Side-chain substitutions in a minibinder against an Actinomycetes 8-oxo-dGTP diphosphatase

The target was an 8-oxo-dGTP diphosphatase from Actinomycetes, modelled with this sequence: MRLVVGAAIVDDLRAPTRLLAARRSAPPALAGRWELPGGKVEPGESPQEGLHRELREELGVTARLGAEVVHPDGAWPLTPQLRMRVWWAVVDGEPQPLEDHDELRWLPRGQWSSVDWLPGDVALIAQLERS

The starting design was a 91-residue helical minibinder: SAREREVAALSDELLELYALMIFLAGDDDDEGLTPTERRVKRRMRQIRRESDAIWRRFQRAPTLEEKIRIARDLAAKIDRENDRAMRELAQ

Folding the sequences together gives this model.
Amino acid sequence: MRLVVGAAIVDDLRAPTRLLAARRSAPPALAGRWELPGGKVEPGESPQEGLHRELREELGVTARLGAEVVHPDGAWPLTPQLRMRVWWAVVDGEPQPLEDHDELRWLPRGQWSSVDWLPGDVALIAQLERS
Amino acid sequence: SAREREVAALSDELLELYALMIFLAGDDDDEGLTPTERRVKRRMRQIRRESDAIWRRFQRAPTLEEKIRIARDLAAKIDRENDRAMRELAQ
Repeated sequence: MRLVVGAAIVDDLRAPTRLLAARRSAPPALAGRWELPGGKVEPGESPQEGLHRELREELGVTARLGAEVVHPDGAWPLTPQLRMRVWWAVVDGEPQPLEDHDELRWLPRGQWSSVDWLPGDVALIAQLERS
Repeated sequence: SAREREVAALSDELLELYALMIFLAGDDDDEGLTPTERRVKRRMRQIRRESDAIWRRFQRAPTLEEKIRIARDLAAKIDRENDRAMRELAQ
């Protein structure tokens, strides 16, 4: 299974006004590009368990997951061979860029596409803002 | 220019290939992996290291023609190794 999980972290699940973006620090080819926080689901985890673990490791926070952002095919394509499932989320505490990222940024609504997202995320981010 | 657009397009292709390679390479934790998964993960970690070195050469290349050549060769390398890994994991 080639599944990645990601969180659309917002200030409020009912009426989001800001989205958290994370800038990658590595590898050199991906450094400086932005993505939703998240990562690989490990053996023995559900997608949600993996997402909670990744958010603790990467950002140092606990999350409350909202609805899944469902793609018609069940998962969002990042590449032809790699898919991502995404949940809306809010977090307790202040996120810190602990692993894999060197900057976090809260993007105001209307500007969620204003950073240099990884190519696989561009369509997803546009969809999130429309919703 | 046409050459600059070609470099940008190759860079985008490389980002997609890198994303799959990073997924296949994973971290240094092998807990819960089958022997095949562990072997593929170890190999893809080596491919990542080699690819990062080539990427740095791409960044430093003095001309657009050399950048294009390096980017094409790197994309072919990663694509081939990603495909090999995916086939082995599907067995």

The site took in two target loops, Pro27 to Leu30 and the turn around Thr79 to Leu82, along with Pro119 on a helix and the strand residues Arg2, Val4 and Lys40. The binder's first helix lay across this surface, its second met target Pro28 and Ala29, and its third reached target Arg2. All structures and outcomes here were computed rather than measured, and real binding may differ. Each substitution was made in the best design so far, called the parent, and compared with it.

Trial 1 was Leu15→Ala in the binder's first helix, where the leucine had rested against target Leu30 and Pro119. The variant was predicted to bind better and became the parent. Ala15 kept only the Pro119 contact, but binder Asp12 now reached that proline too, and binder Trp55 formed a hydrogen bond to the backbone of target Pro28. The smaller side chain probably let the binder settle closer.

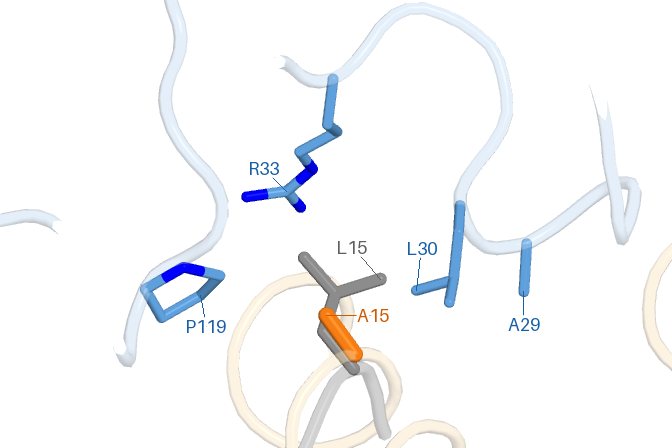
Leu15→Ala near target Ala29, Leu30, Arg33 and Pro119, with the old side chain in gray, the new one in orange and target residues in blue. The close-ups each come from a single predicted structure, whose polar contacts are dashed; the text goes by what most predictions agree on, which may be fewer bonds.

Trial 2, Ile22→Glu, changed a first-helix residue that touched target Pro27. With glutamate installed, the design was expected to be an equivalent binder, so the parent stayed. Glu22 still touched Pro27, perhaps because its methylene groups could supply the contact while the charge stayed in solvent.

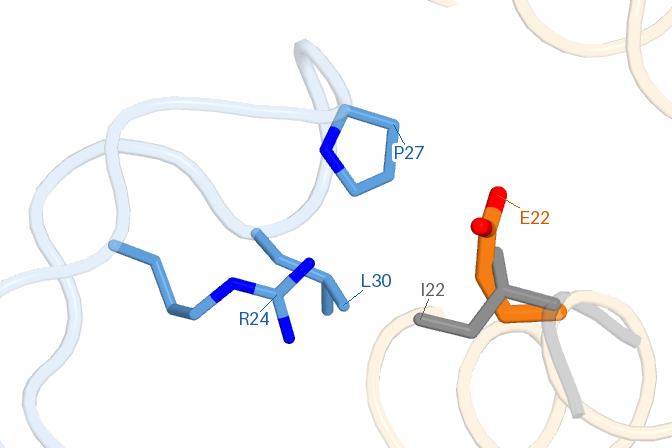
Ile22→Glu beside target Arg24, Pro27 and Leu30.

Trial 3 was Trp55→Tyr in the second helix. The tryptophan had covered target Pro28 and Ala29 and donated a hydrogen bond to the Pro28 backbone. The substitution was expected to strengthen the complex and was carried forward. Tyr55 covered the same residues without the hydrogen bond, and binder Arg56 moved into contact with Pro28. Aromatic rings often sit well against proline, and the smaller ring may have fitted this loop more comfortably.

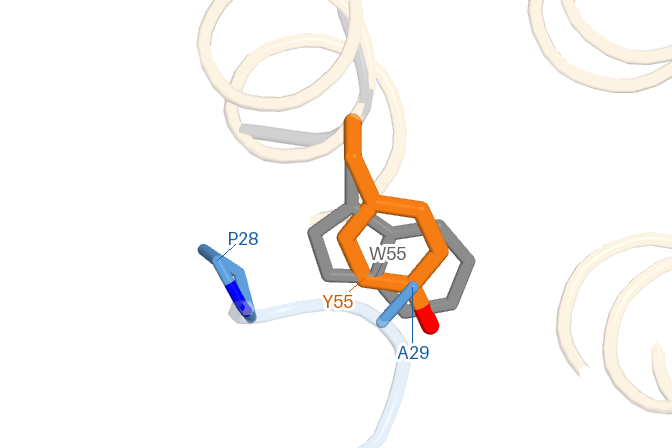
Trp55→Tyr beside target Pro28 and Ala29.

Trial 4, Met86→Tyr, replaced a third-helix residue lying against target Arg2 and Gln81. In the model this seemed to hurt binding, and methionine stayed. Tyr86 kept the Gln81 contact and added a hydrogen bond to its backbone, but it lost Arg2, while binder Leu20 lost target Leu82. The rigid ring may have disturbed nearby packing by more than the hydrogen bond repaid.

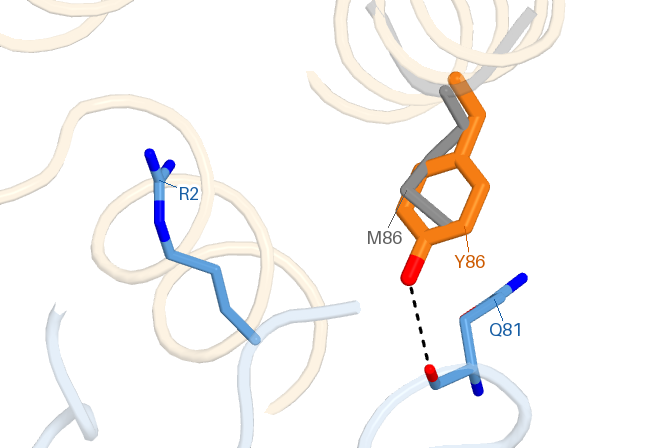
Met86→Tyr beside target Arg2 and Gln81.

Trial 5 was Ala15→Ser, at the binder methyl group that met target Pro119. Applied to the parent, it was predicted to disfavor binding strongly and was dropped. The variant could not be placed reliably on the target, so there were no new contacts to interpret. One possibility is that this snug, nonpolar spot would strip water from a hydroxyl without offering it a partner.

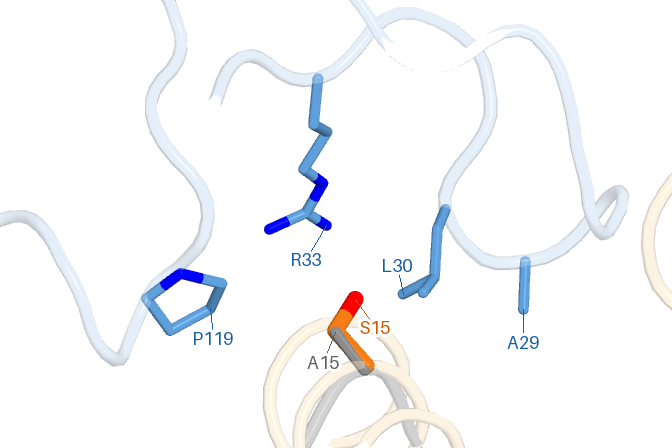
Ala15→Ser, with the variant laid onto the parent's pose, near target Ala29, Leu30, Arg33 and Pro119.

Trial 6, Gly32→Asp, fell in a binder loop, at a residue with no consistent target contact. The substitution was neutral with respect to predicted affinity and was not kept. Asp32 made no lasting contact either, which suggests that the added charge was too far from the target to matter.

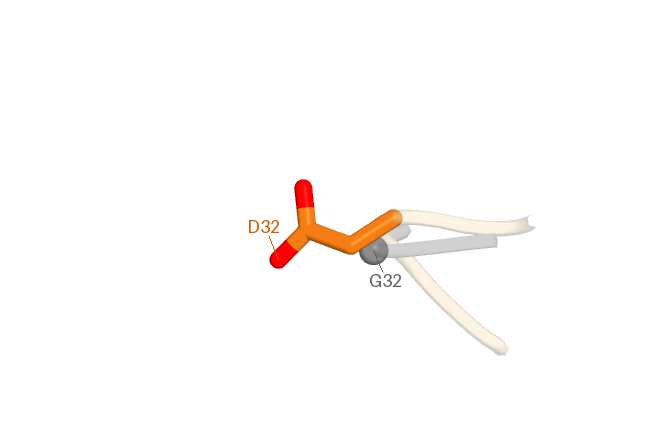
Gly32→Asp, with no target residue near enough to be drawn.

Trial 7 was Tyr55→Met, replacing the binder's ring over target Pro28 and Ala29. This variant was modelled as binding worse, so tyrosine remained. Met55 touched both residues, and binder Gln59 gained a hydrogen bond to the Pro28 backbone, but binder Leu20 came away from target Leu82. A flexible chain probably covered the loop less effectively than a flat ring.

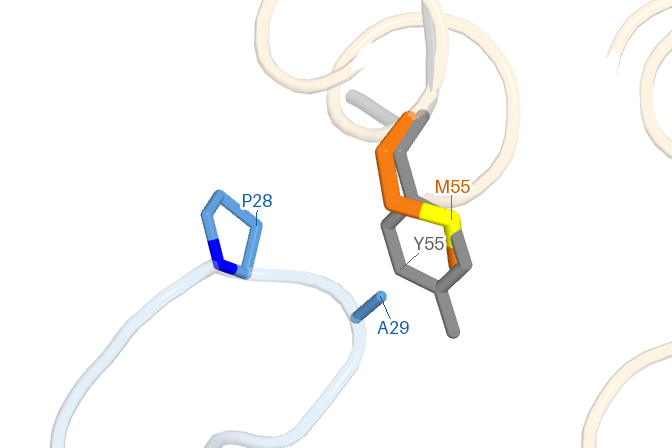
Tyr55→Met beside target Pro28 and Ala29.

Trial 8, Ala19→His, enlarged a first-helix residue that only grazed target Thr79 and Leu82. With histidine in place, the design was predicted to bind about equally well, and the parent was retained. His19 lay against target Leu78 and Leu82, while binder Leu20 lost its own contact with Leu82. The gain and the loss may have cancelled.

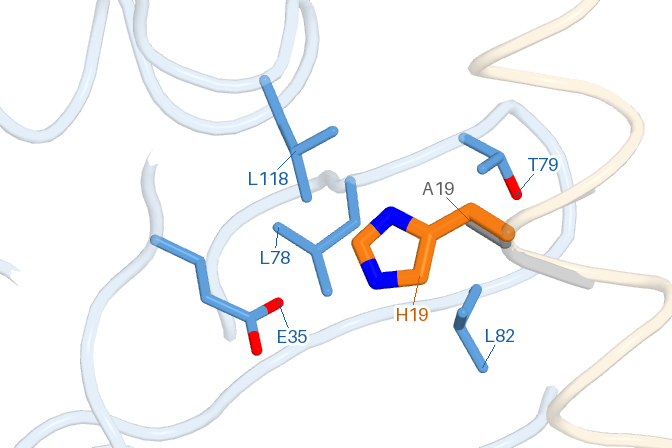
Ala19→His among target Glu35, Leu78, Thr79, Leu82 and Leu118.

Trial 9 was Leu20→Lys, at the first-helix leucine seated on target Gln81 and Leu82. It was expected to weaken the complex greatly and was discarded. Lys20 left both residues and merely brushed target Pro77. Elsewhere, binder Arg56 lost target Pro28, binder Met86 lost target Arg2, and binder Asp27 moved away from the like charge of target Glu42. Such scattered changes suggest that a charge on this nonpolar patch shifted the whole binder, at a cost that outweighed any relief of repulsion.

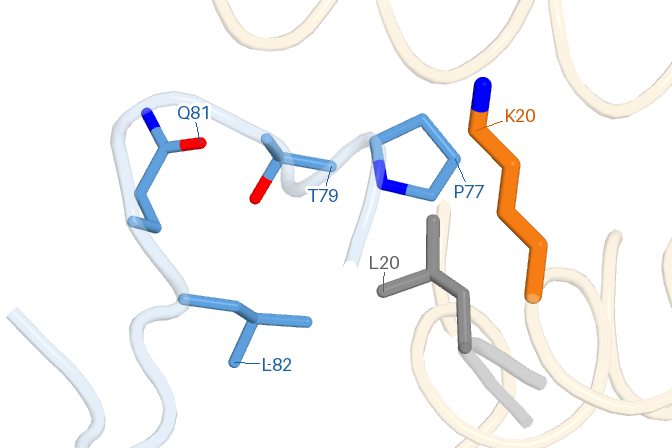
Leu20→Lys near target Pro77, Thr79, Gln81 and Leu82.

Trial 10, Ala15→Phe, put a ring where the binder's alanine met target Pro119. Binding appeared to suffer in the prediction, and alanine stayed. Phe15 reached target Leu30 as well as Pro119, as the original leucine had. However, binder Tyr18 lost Leu30, and binder Asp12 lost both Pro119 and the salt bridge it made with target Arg33 in the parent. Bulk at position 15 probably held these neighbors off the target.

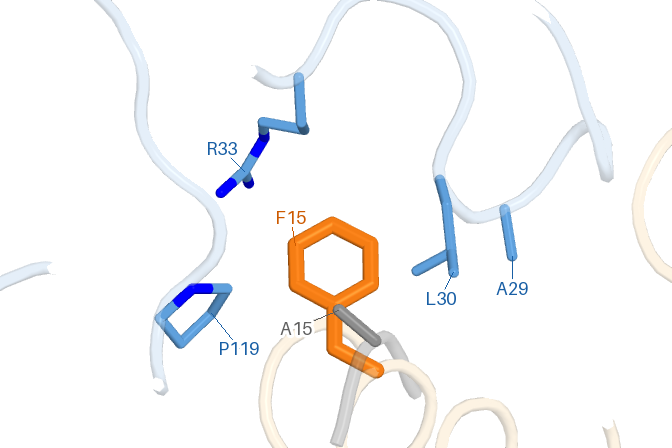
Ala15→Phe near target Ala29, Leu30, Arg33 and Pro119.

Trial 11 was Ala19→Val, at the binder alanine that lightly touched target Thr79 and Leu82. Applied to the parent, it was computed to favor binding, and it was carried forward alongside Ala15 and Tyr55. Val19 sat against target Leu30 and Thr79, although binder Met86 lost target Arg2. Valine seems to have filled the space between the two target loops without displacing binder Leu20 from Leu82, as histidine had done.

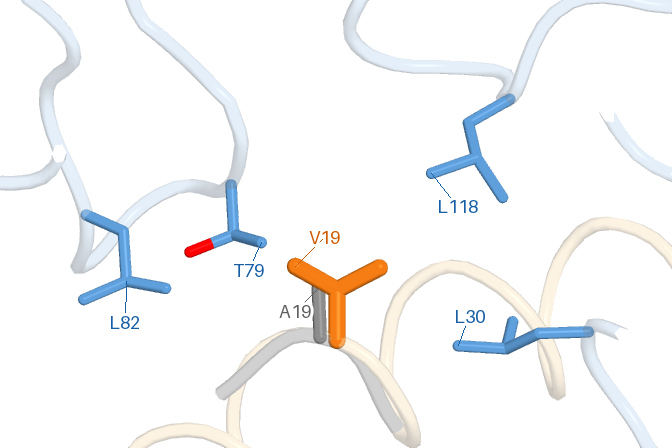
Ala19→Val among target Leu30, Thr79, Leu82 and Leu118.

Trial 12, Leu20→Val, shortened the binder side chain resting on target Gln81 and Leu82. The substitution sharply reduced predicted affinity, so leucine was kept. Val20 still touched both residues and added target Thr79, but binder Glu16 lost Thr79, binder Met86 lost Gln81, and binder Asp27 again drew away from target Glu42. The contacts at position 20 alone did not explain so large a drop. The shorter, beta-branched side chain may have reached its partners only by tilting the helix.

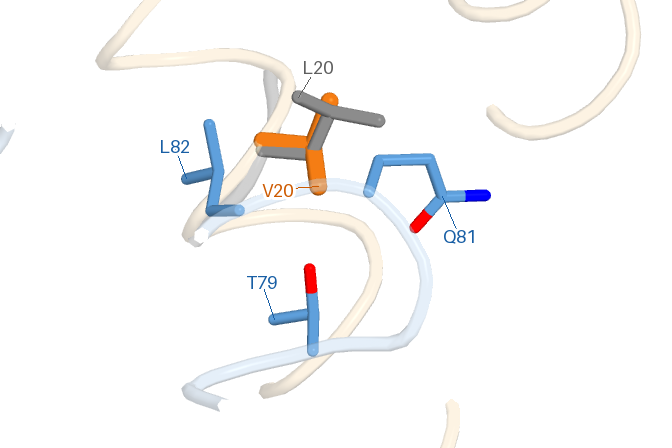
Leu20→Val beside target Thr79, Gln81 and Leu82.

Trial 13 was Phe23→Tyr, at the first-helix ring nestled among target Arg2, Val4, Lys40 and Leu82. The variant was predicted to bind much like the parent, which stayed in place. Tyr23 kept the same partners, and binder Glu16 picked up target Pro80. The ring presumably did the work in both versions, with the hydroxyl simply tolerated.

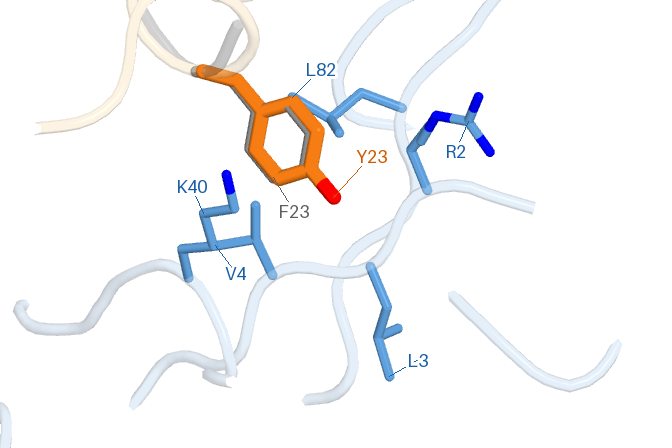
Phe23→Tyr among target Arg2, Leu3, Val4, Lys40 and Leu82.

Trial 14, Asp52→Tyr, changed a second-helix residue in contact with target Pro28. With tyrosine there, the design was expected to be an inferior binder and was set aside. Tyr52 still touched Pro28, while binder Glu16 gained target Pro80 and binder Val19 gained target Leu78. These contacts did not account for the decline.

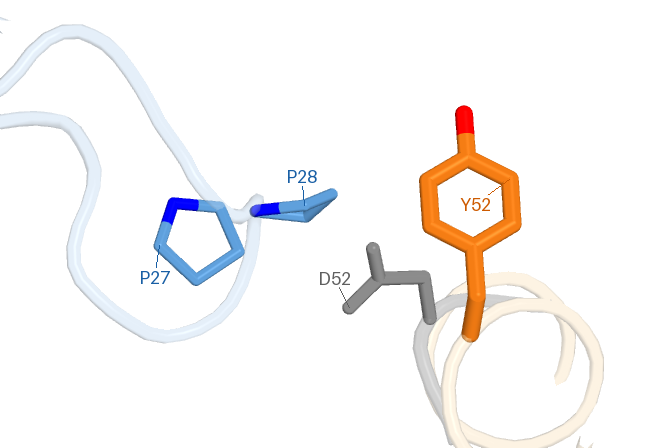
Asp52→Tyr beside target Pro27 and Pro28.

Trial 15 was Tyr55→Gly, removing the binder side chain that covered target Pro28 and Ala29. The prediction was a weaker complex, and the parent kept its tyrosine. Gly55 scarcely reached Pro28, and binder Val19 lost target Leu30. Binder Gln59 moved against Pro28 and hydrogen-bonded to its backbone, but apparently could not replace the ring. Glycine may also have made the helix less stable.

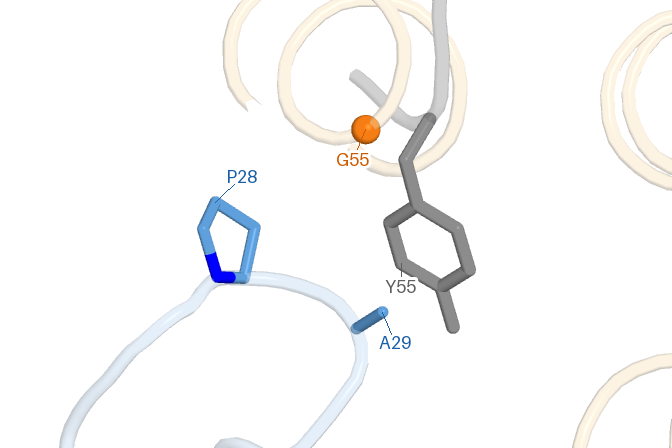
Tyr55→Gly beside target Pro28 and Ala29.

Trial 16, Arg56→Gln, removed the charge from a second-helix residue leaning on target Pro28. It looked binding-neutral in the model and was not adopted. Gln56 kept the Pro28 contact, while binder Glu16 gained target Pro80 and binder Met86 lost target Gln81. The contact with Pro28 probably relied on the side chain's carbon stem more than on its tip.

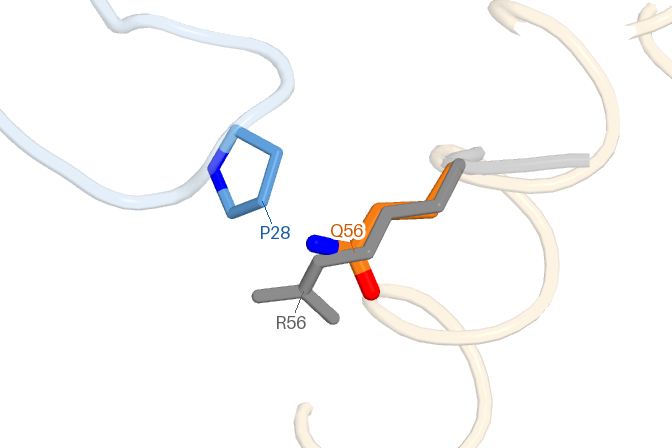
Arg56→Gln beside target Pro28.

The best design overall was Leu15→Ala/Ala19→Val/Trp55→Tyr. It was predicted to bind far better than the starting design, and its interface was modelled with confidence.

Its sequence was: SAREREVAALSDELAELYVLMIFLAGDDDDEGLTPTERRVKRRMRQIRRESDAIYRRFQRAPTLEEKIRIARDLAAKIDRENDRAMRELAQ

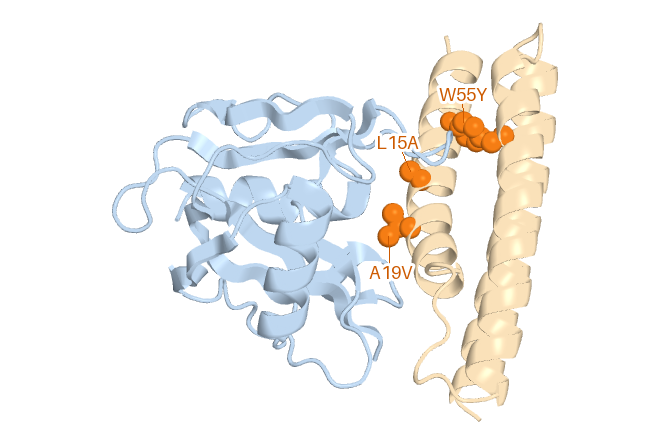
The whole final complex, with the target in pale blue, the binder in pale orange and the side chains of Leu15→Ala/Ala19→Val/Trp55→Tyr as orange spheres.

Against this target, the predictions favored a first helix with a nonpolar face of closely matched side-chain sizes. That meant alanine at binder position 15 against target Pro119, valine at 19 between target Leu30 and Thr79, and leucine at 20 on target Gln81 and Leu82. Either phenylalanine or tyrosine served at 23, among target Arg2, Val4 and Lys40. On the other helices, they favored tyrosine at 55 over target Pro28 and Ala29, aspartate at 52 beside Pro28, and methionine at 86 on target Gln81. Binder Asp12 paired with target Arg33 in the best design, though it was never varied, and binder positions 22, 32 and 56 each tolerated the one polar replacement tried.

The predictions argued most strongly against serine at binder position 15 and against lysine or valine at 20. They also disfavored bulk at 15, tyrosine at 52 or 86, and tryptophan, methionine or glycine at 55. A side chain that fitted its space and left its neighbors seated generally did more for predicted binding than an extra hydrogen bond to the target's backbone.